The target is general stress protein CsbD.

Target sequence: MSAGSARLTFTQKALRERWDDVKQQWSDQVSRDFEKNHLLPLDHQTSAAIRAMDKIAEVLHKIRQDCS

Starting binder, a 94-residue minibinder: QKKSKKESEASEAARRALMGGAGLSPRERRRLRRALRDLYEAIREQRRVLRALEERAEDEEDDEYLTMRIAAANISIDRILRRIRRLLRALRSQ

Computed backbone of the complex, before any changes:
């Protein structure tokens, strides 16, 4: 039950699509280094953050169901 | 000596141009920066959600697992925001 992660996932996908468009016009070693060193780590870290926030909400929801 | 300093300043300008994404057209640069700003704002929105979850979780302070996961999530979000800001600066046009 991901409360807000859908919007974050949507903007992450939009960034991927924009970068794919850029790569059609800019495909040299500089663009590949930029992707490898900056954009891919950002994408991976964003996905990890989405999962981490979803897990926190899940755990808290289970605790609250048991108590009050 | 003065020529050397003038050449050093020109070299720094070239480095700045490369850091600004010299292979991108102005249109592509603006569109990529817009997507990064949209992601930045989405992450900031999720930080607000996380803080609300953190507030709810304060009643469960003796749960070490929950506490540790919240701390890790906060650190991860701060790193993402800093990274996006650096990317936006690197993509500024001349």
């Amino acid at each position: 039950m991901s409360a807000g992660s859908a919007r974050l996932t949507f903007t992450q996908k939009a960034l991927r699509e924009r970068w794919d468009d850029v790569k059609q016009q800019w495909s040299d070693q500089v663009s590949r280094d930029f992707e490898k060193n900056h954009l891919l780590p950002l994408d991976h870290q964003t996905s990890a953050a989405i999962r981490a926030m979803d897990k926190i909400a899940e755990v808290l929801h289970k605790i609250r169901q048991d108590c009050s | 000596q003065k020529k050397s300093k003038k050449e050093s300043e020109a070299s720094e300008a070239a480095r700045r141009a490369l850091m600004g994404g010299a292979g991108l057209s102005p249109r592509e640069r603006r569109r990529l920066r817009r997507a990064l700003r949209d992601l930045y704002e989405a992450i900031r929105e999720q930080r607000r959600v996380l803080r609300a979850l953190e507030e709810r979780a304060e009643d469960e302070e003796d749960d070490e697992y929950l506490t540790m996961r919240i701390a890790a999530a906060n650190i991860s979000i701060d790193r993402i925001l800093r990274r996006i800001r650096r990317l936006l600066r690197a993509l500024r046009s001349q």

All structures and binding effects here are computed rather than measured, and they may be mistaken.

The first variant changes the binder's Glu28 to Gln, Arg69 to Met and Ile70 to Glu, and is predicted to bind much more weakly than the starting design. In helix 3, Arg69 lies against target Lys55 and Ile56, and Ile70 against Ile56. After mutation the pose shifts, Met69 and Gln28 have no stable partner, and Glu70 meets target Leu60. A carboxylate is probably a poor match for this aliphatic surface.

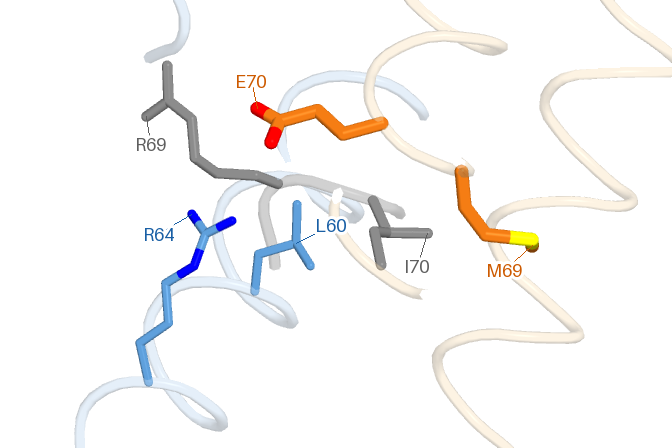
Ile70 to Glu and Arg69 to Met near target Leu60 and Arg64, with the old binder superposed on the new pose, old side chains gray, new ones orange and target residues blue. Throughout, dashed lines are the polar contacts of just the one model drawn; the text goes by what most predictions agree on, which may be fewer bonds.

With Ala42 to Ser and Leu87 to Arg, predicted binding is again far weaker. The binder's Ala42, in helix 2, normally sits against target Leu8 and Thr11, and its Leu87, in helix 3, against target Phe34 and His38. Both mutations put polar groups into nonpolar contacts, and the complex can no longer be modelled with confidence.

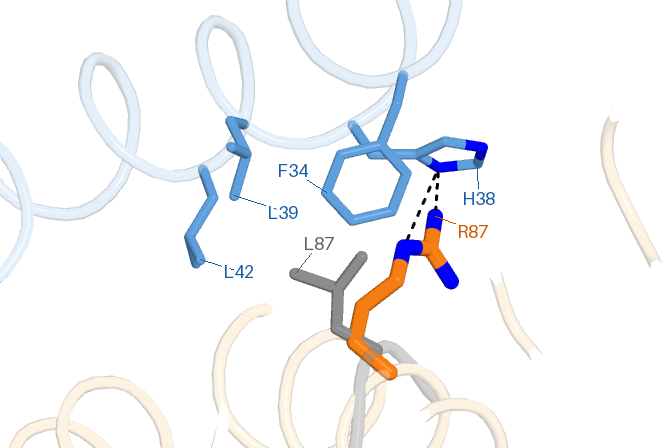
Leu87 to Arg, with target Phe34, His38, Leu39 and Leu42.

Ile70 to Phe with Arg83 to Met is predicted to bind more tightly, and this variant becomes the incumbent. Phe70 keeps the contact with target Ile56, using a larger hydrophobic face. Met83 gives up the arginine's hydrogen bond to target Gln45 but covers Pro41 as well as Leu42, while the binder's Arg79 settles against that glutamine. A flexible, uncharged chain plausibly suits this patch, though the two mutations share the credit.

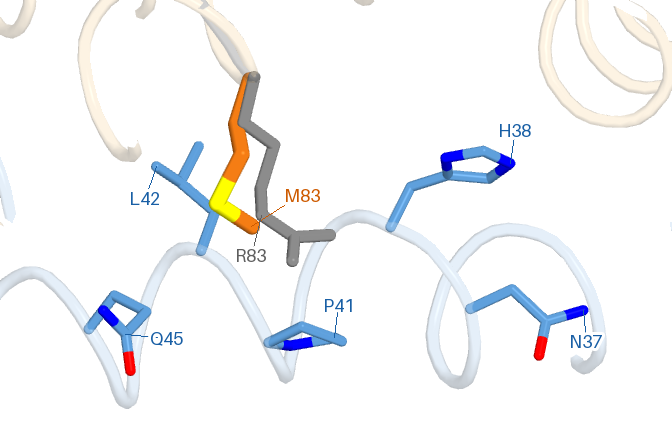
Arg83 to Met, with target His38, Pro41, Leu42 and Gln45.

The variant carrying Leu18 to Tyr, Ala35 to Ser and Ser76 to Asp is predicted to bind much more weakly than the incumbent. In helix 1, Tyr18 trades the leucine's contact with target Trp26 for Asp33 and His38, keeping Phe34. Ser35 brings a hydroxyl up to target Leu15, and Asp76 hydrogen-bonds to target Gln45. That bond may be poor compensation for desolvating new polar groups, and the binder's Val49 and Leu50 also leave target Met53.

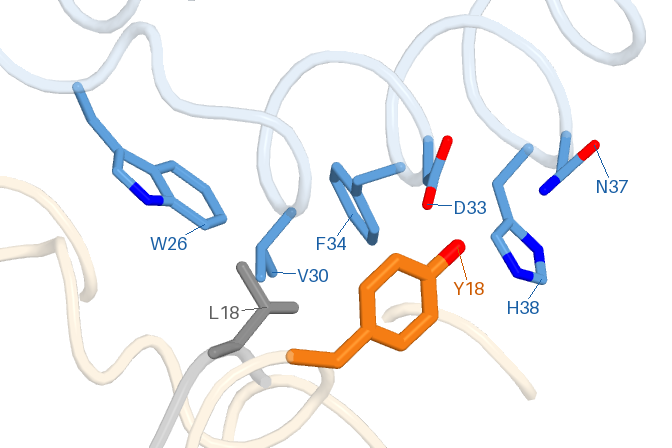
Leu18 to Tyr, with target Trp26, Asp33, Phe34 and His38.

Leu53 to Pro and Ala57 to Gln, both in helix 2, give weaker predicted binding. Leu53 rests on target Leu60, which Ala57 only grazes, and neither replacement holds a contact. Proline probably distorts the helix, which would fit the loss, farther along it, of the hydrogen bond from binder Gln46 to the backbone of target Gly4.

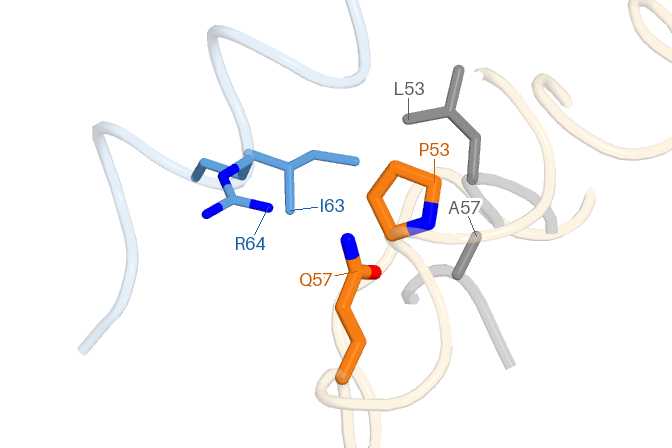
Leu53 to Pro and Ala57 to Gln near target Ile63 and Arg64, with the old binder superposed on the new pose.

Predicted binding is essentially unchanged by Leu32 to Phe, Glu60 to Arg and Arg79 to Glu, so the incumbent stays. In helix 2, Phe32 extends beyond target Arg18 and Trp19 to Leu15, Val22, Phe34 and Leu39, but binder Leu24 loses target Trp26, perhaps offsetting the gain. Arg60, in a loop, meets target Ile63 just as the glutamate does, and Glu79 nearly lets go of target Gln45. Neither original charge looks essential.

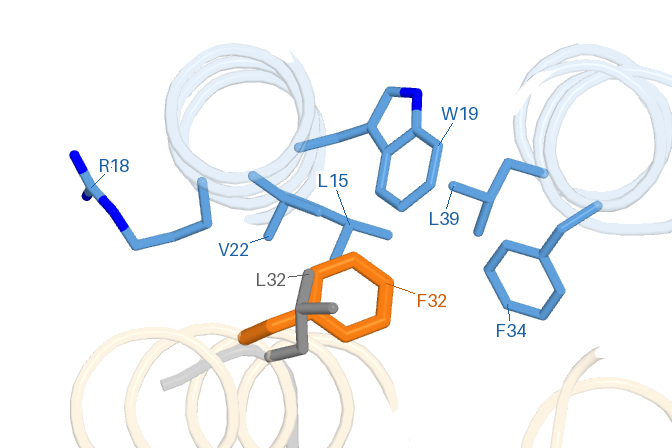
Leu32 to Phe, with target Leu15, Arg18, Trp19, Val22, Phe34 and Leu39.

A variant with Leu50 to Trp, Arg69 to Tyr and Ile77 to Ser is predicted to bind far more weakly. Trp50 adds target Ile56 to the leucine's contact with Met53. Tyr69 removes a positive charge beside target Lys55 and reaches Val59, while Ser77 loses a marginal contact with Met53. Locally the rings look helpful, but distant contacts with target Thr11, Trp19 and Trp26 disappear, so their bulk may disturb how the whole binder sits.

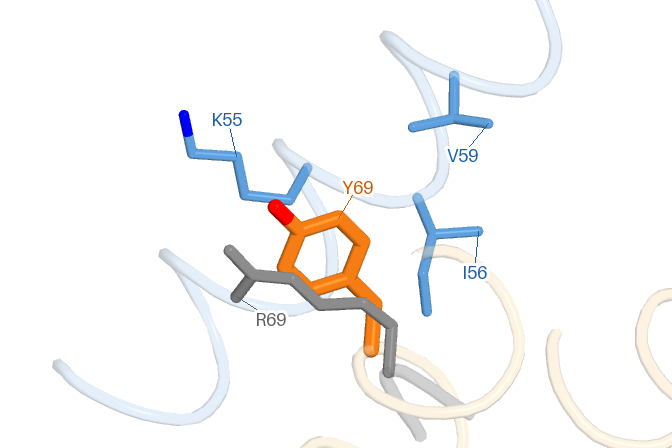
Arg69 to Tyr, with target Lys55, Ile56 and Val59.

Gly23 to Gln, Leu32 to Met and Arg79 to Asn together also make predicted binding much weaker. Gln23 leans from its loop onto target Trp26, and Met32 spreads over much the same surface as Phe32 did. The short Asn79 has no steady hold on target Gln45, and binder Leu18 loses target Trp26. These contacts do not clearly account for so large a drop.

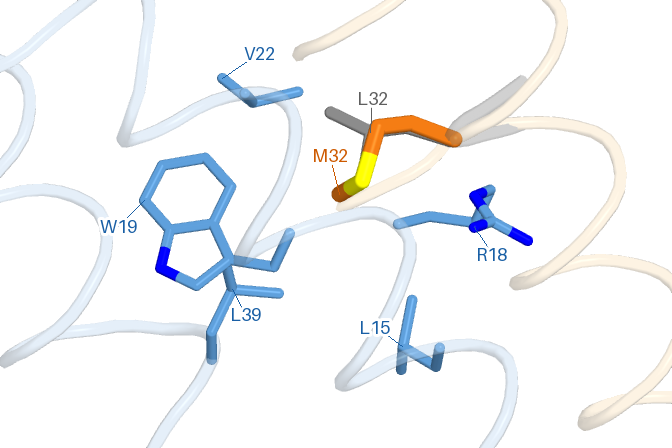
Leu32 to Met, with target Leu15, Arg18, Trp19, Val22 and Leu39.

Glu28 to Gln with Glu60 to Met is predicted to bind about as tightly as the incumbent and is not kept. Gln28, in helix 2, still touches target Val22, and Met60 still touches target Ile63. These contacts presumably use the hydrocarbon part of each side chain, which both mutations preserve. Gln28 is therefore an unlikely cause of the first variant's loss.

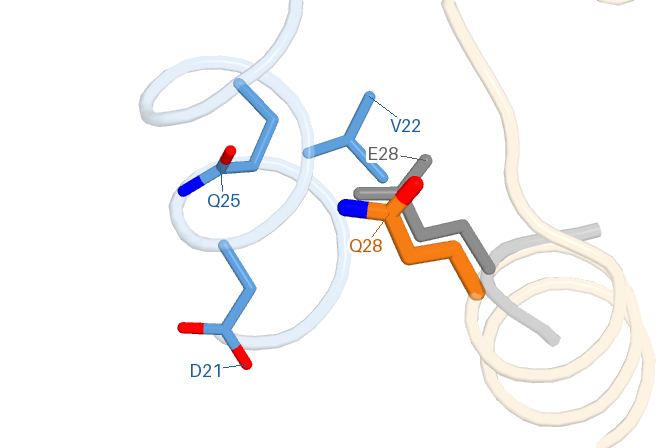
Glu28 to Gln, with target Asp21, Val22 and Gln25.

Changing Leu24 to Phe and Gln46 to Met yields a variant predicted to bind more weakly. Phe24 has the same partners as the leucine, target Val22 and Trp26, but binder Glu28 comes off that valine. Met46 keeps target Leu8 and adds Ala49 and Met53, yet cannot make the glutamine's hydrogen bond to the Gly4 backbone. Either crowding around the loop or the missing polar group could be responsible.

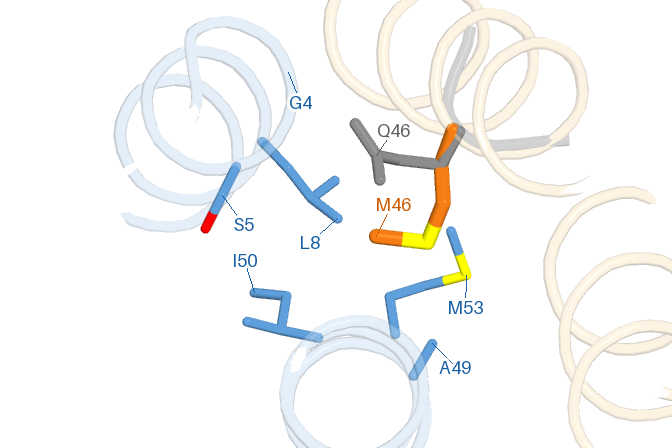
Gln46 to Met, with target Gly4, Leu8, Ala49 and Met53.

Glu28 to Tyr, Leu66 to His and Met83 to Phe are predicted to weaken binding greatly. Tyr28 adds target Asp21 and Gln25 to its Val22 contact. In helix 3, Leu66 nestles against target Val59 and Leu60, whereas the more polar His66 only brushes Val59 and Ile63. Phe83 swaps target Pro41 for His38, and binder Leu39 loses target Leu42. Both helix 3 sites may prefer aliphatic side chains to rings.

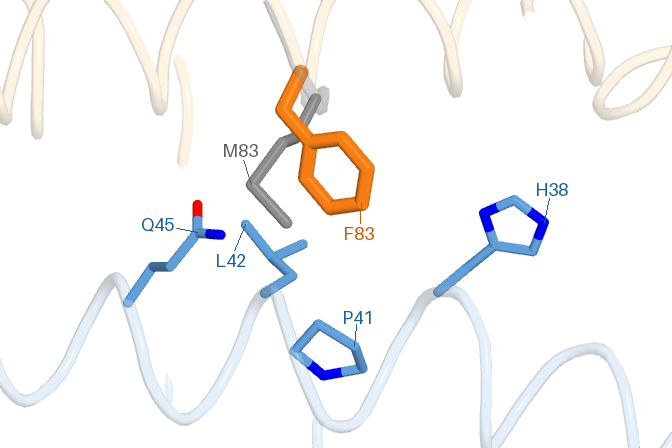
Met83 to Phe, with target His38, Pro41, Leu42 and Gln45.

Ala14 to Phe, Ala57 to Val and Ile77 to Met leave predicted binding about level, and the incumbent stands. Phe14, in helix 1, exchanges the alanine's contact with target His38 for Trp19, Trp26, Val30 and Phe34. Val57 reaches target Leu60, while Met77 remains peripheral. Since binder Leu18 loses target Phe34, the new ring may partly replace existing packing rather than add to it.

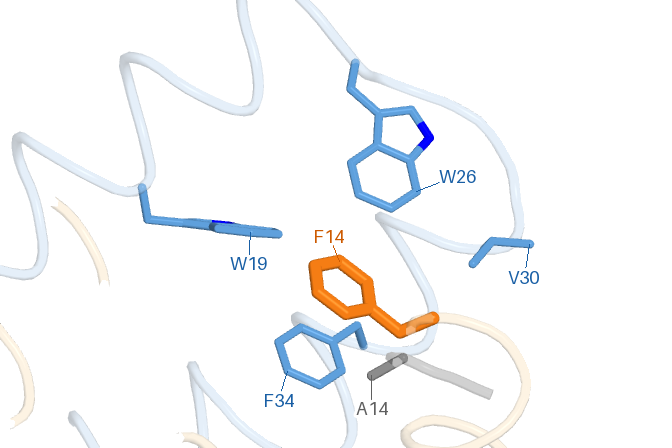
Ala14 to Phe among target Trp19, Trp26, Val30 and Phe34, with the old binder superposed on the new pose.

The variant with Ile43 to Phe, Ser76 to Pro and Ile80 to Ala is predicted to bind more tightly and takes over as the incumbent. Where Ile43 touches only target Leu8, Phe43 reaches from helix 2 to Thr46 and Ala49 as well. Pro76, in helix 3, turns the serine's glancing approach into close packing against target Gln45, Ala48 and Ala49. Ala80 largely withdraws from that glutamine and may make room for the phenyl ring. The three could work as a set, as none is tested alone.

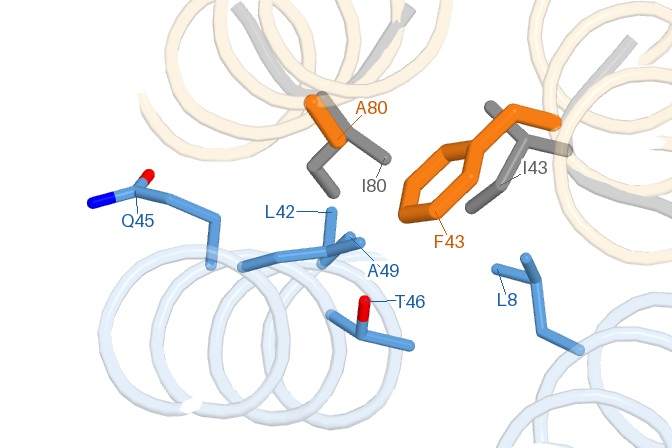
Ile43 to Phe and Ile80 to Ala, with target Leu8, Leu42, Gln45, Thr46 and Ala49.

Against this new incumbent, Phe70 to Leu with Ala72 to Val makes no appreciable difference to predicted binding and is set aside. Leu70 still covers target Ile56, and Val72 loses only a faint contact with target Ala52. Position 70 seems to need hydrophobic character more than an aromatic ring.

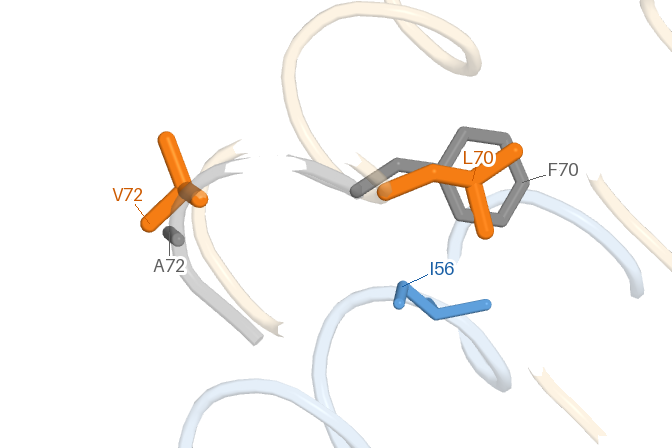
Phe70 to Leu and Ala72 to Val, with target Ile56.

Leu24 to Ile, Gln46 to Glu and Val49 to Asp likewise give similar predicted binding and are not retained. Ile24 keeps target Val22 but loses Trp26. Glu46 holds the glutamine's contacts with target Leu8 and Met53 and adds Gly4. Val49 hardly reaches Met53 in this incumbent, and Asp49 has no steady partner, so its charge can probably stay in solvent.

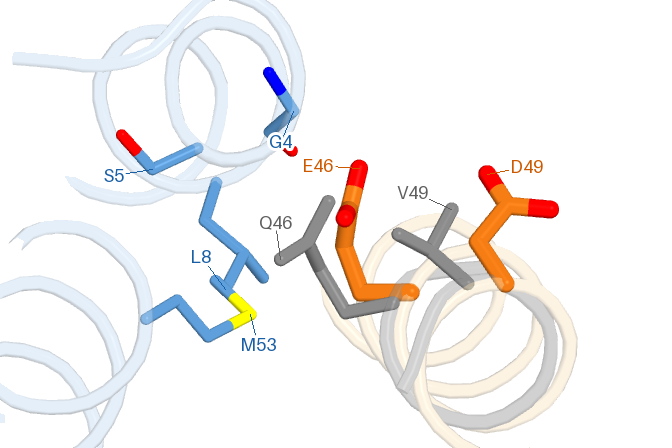
Gln46 to Glu and Val49 to Asp, with target Gly4, Ser5, Leu8 and Met53.

With Gly23 to Pro, Leu24 to Ile and Leu32 to Ile, the variant is predicted to bind about as well as the incumbent, which remains. Pro23 and Ile24 both lie on target Trp26. Ile32 engages target Arg18, Trp19 and Val22, where the leucine now only skims Leu15 and Arg18. Binder Leu24 and Glu28 previously covered that valine, so the packing appears mostly redistributed.

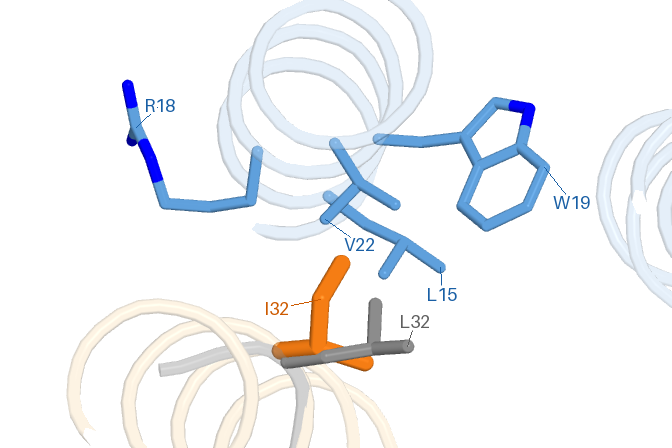
Leu32 to Ile, with target Leu15, Arg18, Trp19 and Val22.

Phe43 to Trp with Leu53 to Phe is predicted to bind much more weakly. Trp43 touches the same target residues as the phenylalanine, Leu8, Thr46 and Ala49, and Phe53 keeps target Leu60 while adding Met1. No lost contact explains the result, though one or both rings may be too large to fit without strain.

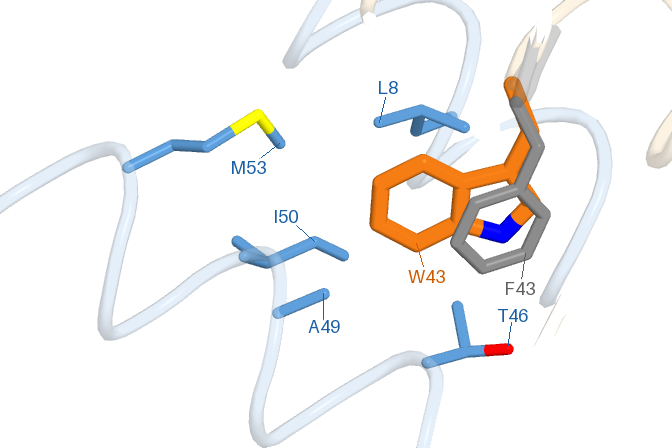
Phe43 to Trp, with target Leu8, Thr46, Ala49, Ile50 and Met53.

Gly23 to Pro and Gln94 to Ala are neutral for predicted binding, and neither is carried forward. Pro23 again meets target Trp26, but binder Leu24 loses it, suggesting a simple exchange. The binder's C-terminal residue 94 stays clear of the target in either form.

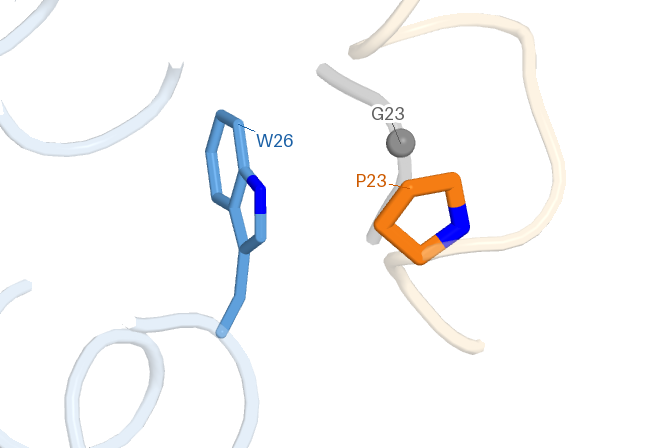
Gly23 to Pro, with target Trp26.

Glu28 to Gln, Glu60 to Ala and Ala80 to Glu produce far weaker predicted binding. Gln28 adds a hydrogen bond to target Gln25, and Ala60 loses only marginal contacts with target Ile63 and Arg64. Glu80 hydrogen-bonds to both the side chain and backbone of target Thr46, but binder Pro76 comes away from target Gln45 and Ala48, and binder Arg79 also leaves Gln45. Since the other two positions tolerated earlier changes, the likeliest cause is a long, charged side chain wedged in at position 80.

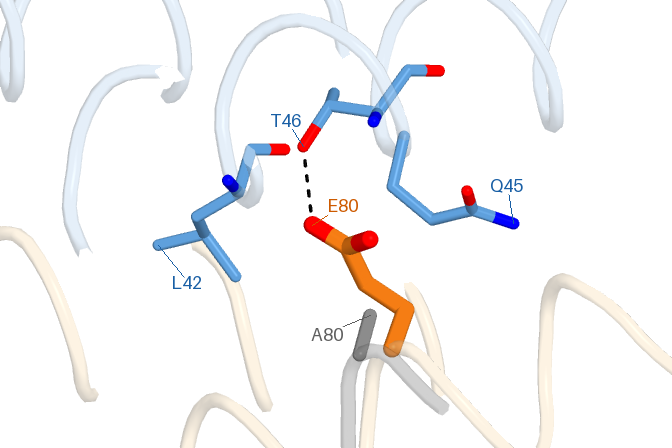
Ala80 to Glu, with target Leu42, Gln45 and Thr46.

The best design overall carries Ile43 to Phe, Ile70 to Phe, Ser76 to Pro, Ile80 to Ala and Arg83 to Met. It is predicted to bind more tightly than the starting design, with a confidently modelled interface.

Final binder: QKKSKKESEASEAARRALMGGAGLSPRERRRLRRALRDLYEAFREQRRVLRALEERAEDEEDDEYLTMRFAAANIPIDRALRMIRRLLRALRSQ

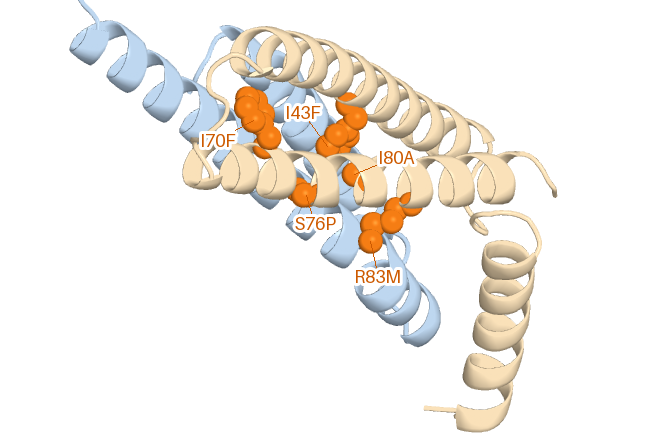
The final complex, with the target pale blue, the binder pale orange and side chains that differ from the start shown as orange spheres.

The predictions favor a binder that lays well-fitted hydrophobic side chains from helices 2 and 3 along the target's helices. At the centre, they favor Phe43 against target Leu8, Thr46 and Ala49, with compact Pro76 and Ala80 nearby and a flexible Met83 over target Pro41 and Leu42. Binder Leu39 and Ile84 also cover that leucine. Toward one end, binder Leu53 and Leu66 meet target Leu60, and Phe or Leu at position 70 covers target Ile56. Toward the other, binder Ala35 and Leu36 meet target Leu15, and binder Leu87 meets target Phe34 and His38. The best design also retains a small Ala42 beside target Leu8, a polar residue at position 46, and a salt bridge from binder Glu45 to target Arg7.

Because the mutations come in groups, the cautions are inferences. The predictions disfavor charge at binder positions 70, 76, 80 and 87, polar replacements at 35, 42 and 66, proline at 53, and larger rings at 43, 50, 53 and 83. Variants that replace Arg69 also fare poorly. Binder positions 23, 24, 28, 32 and 60 accept some changes without predicted gain, and extra contacts or hydrogen bonds seem to offer little when they displace packing already in place.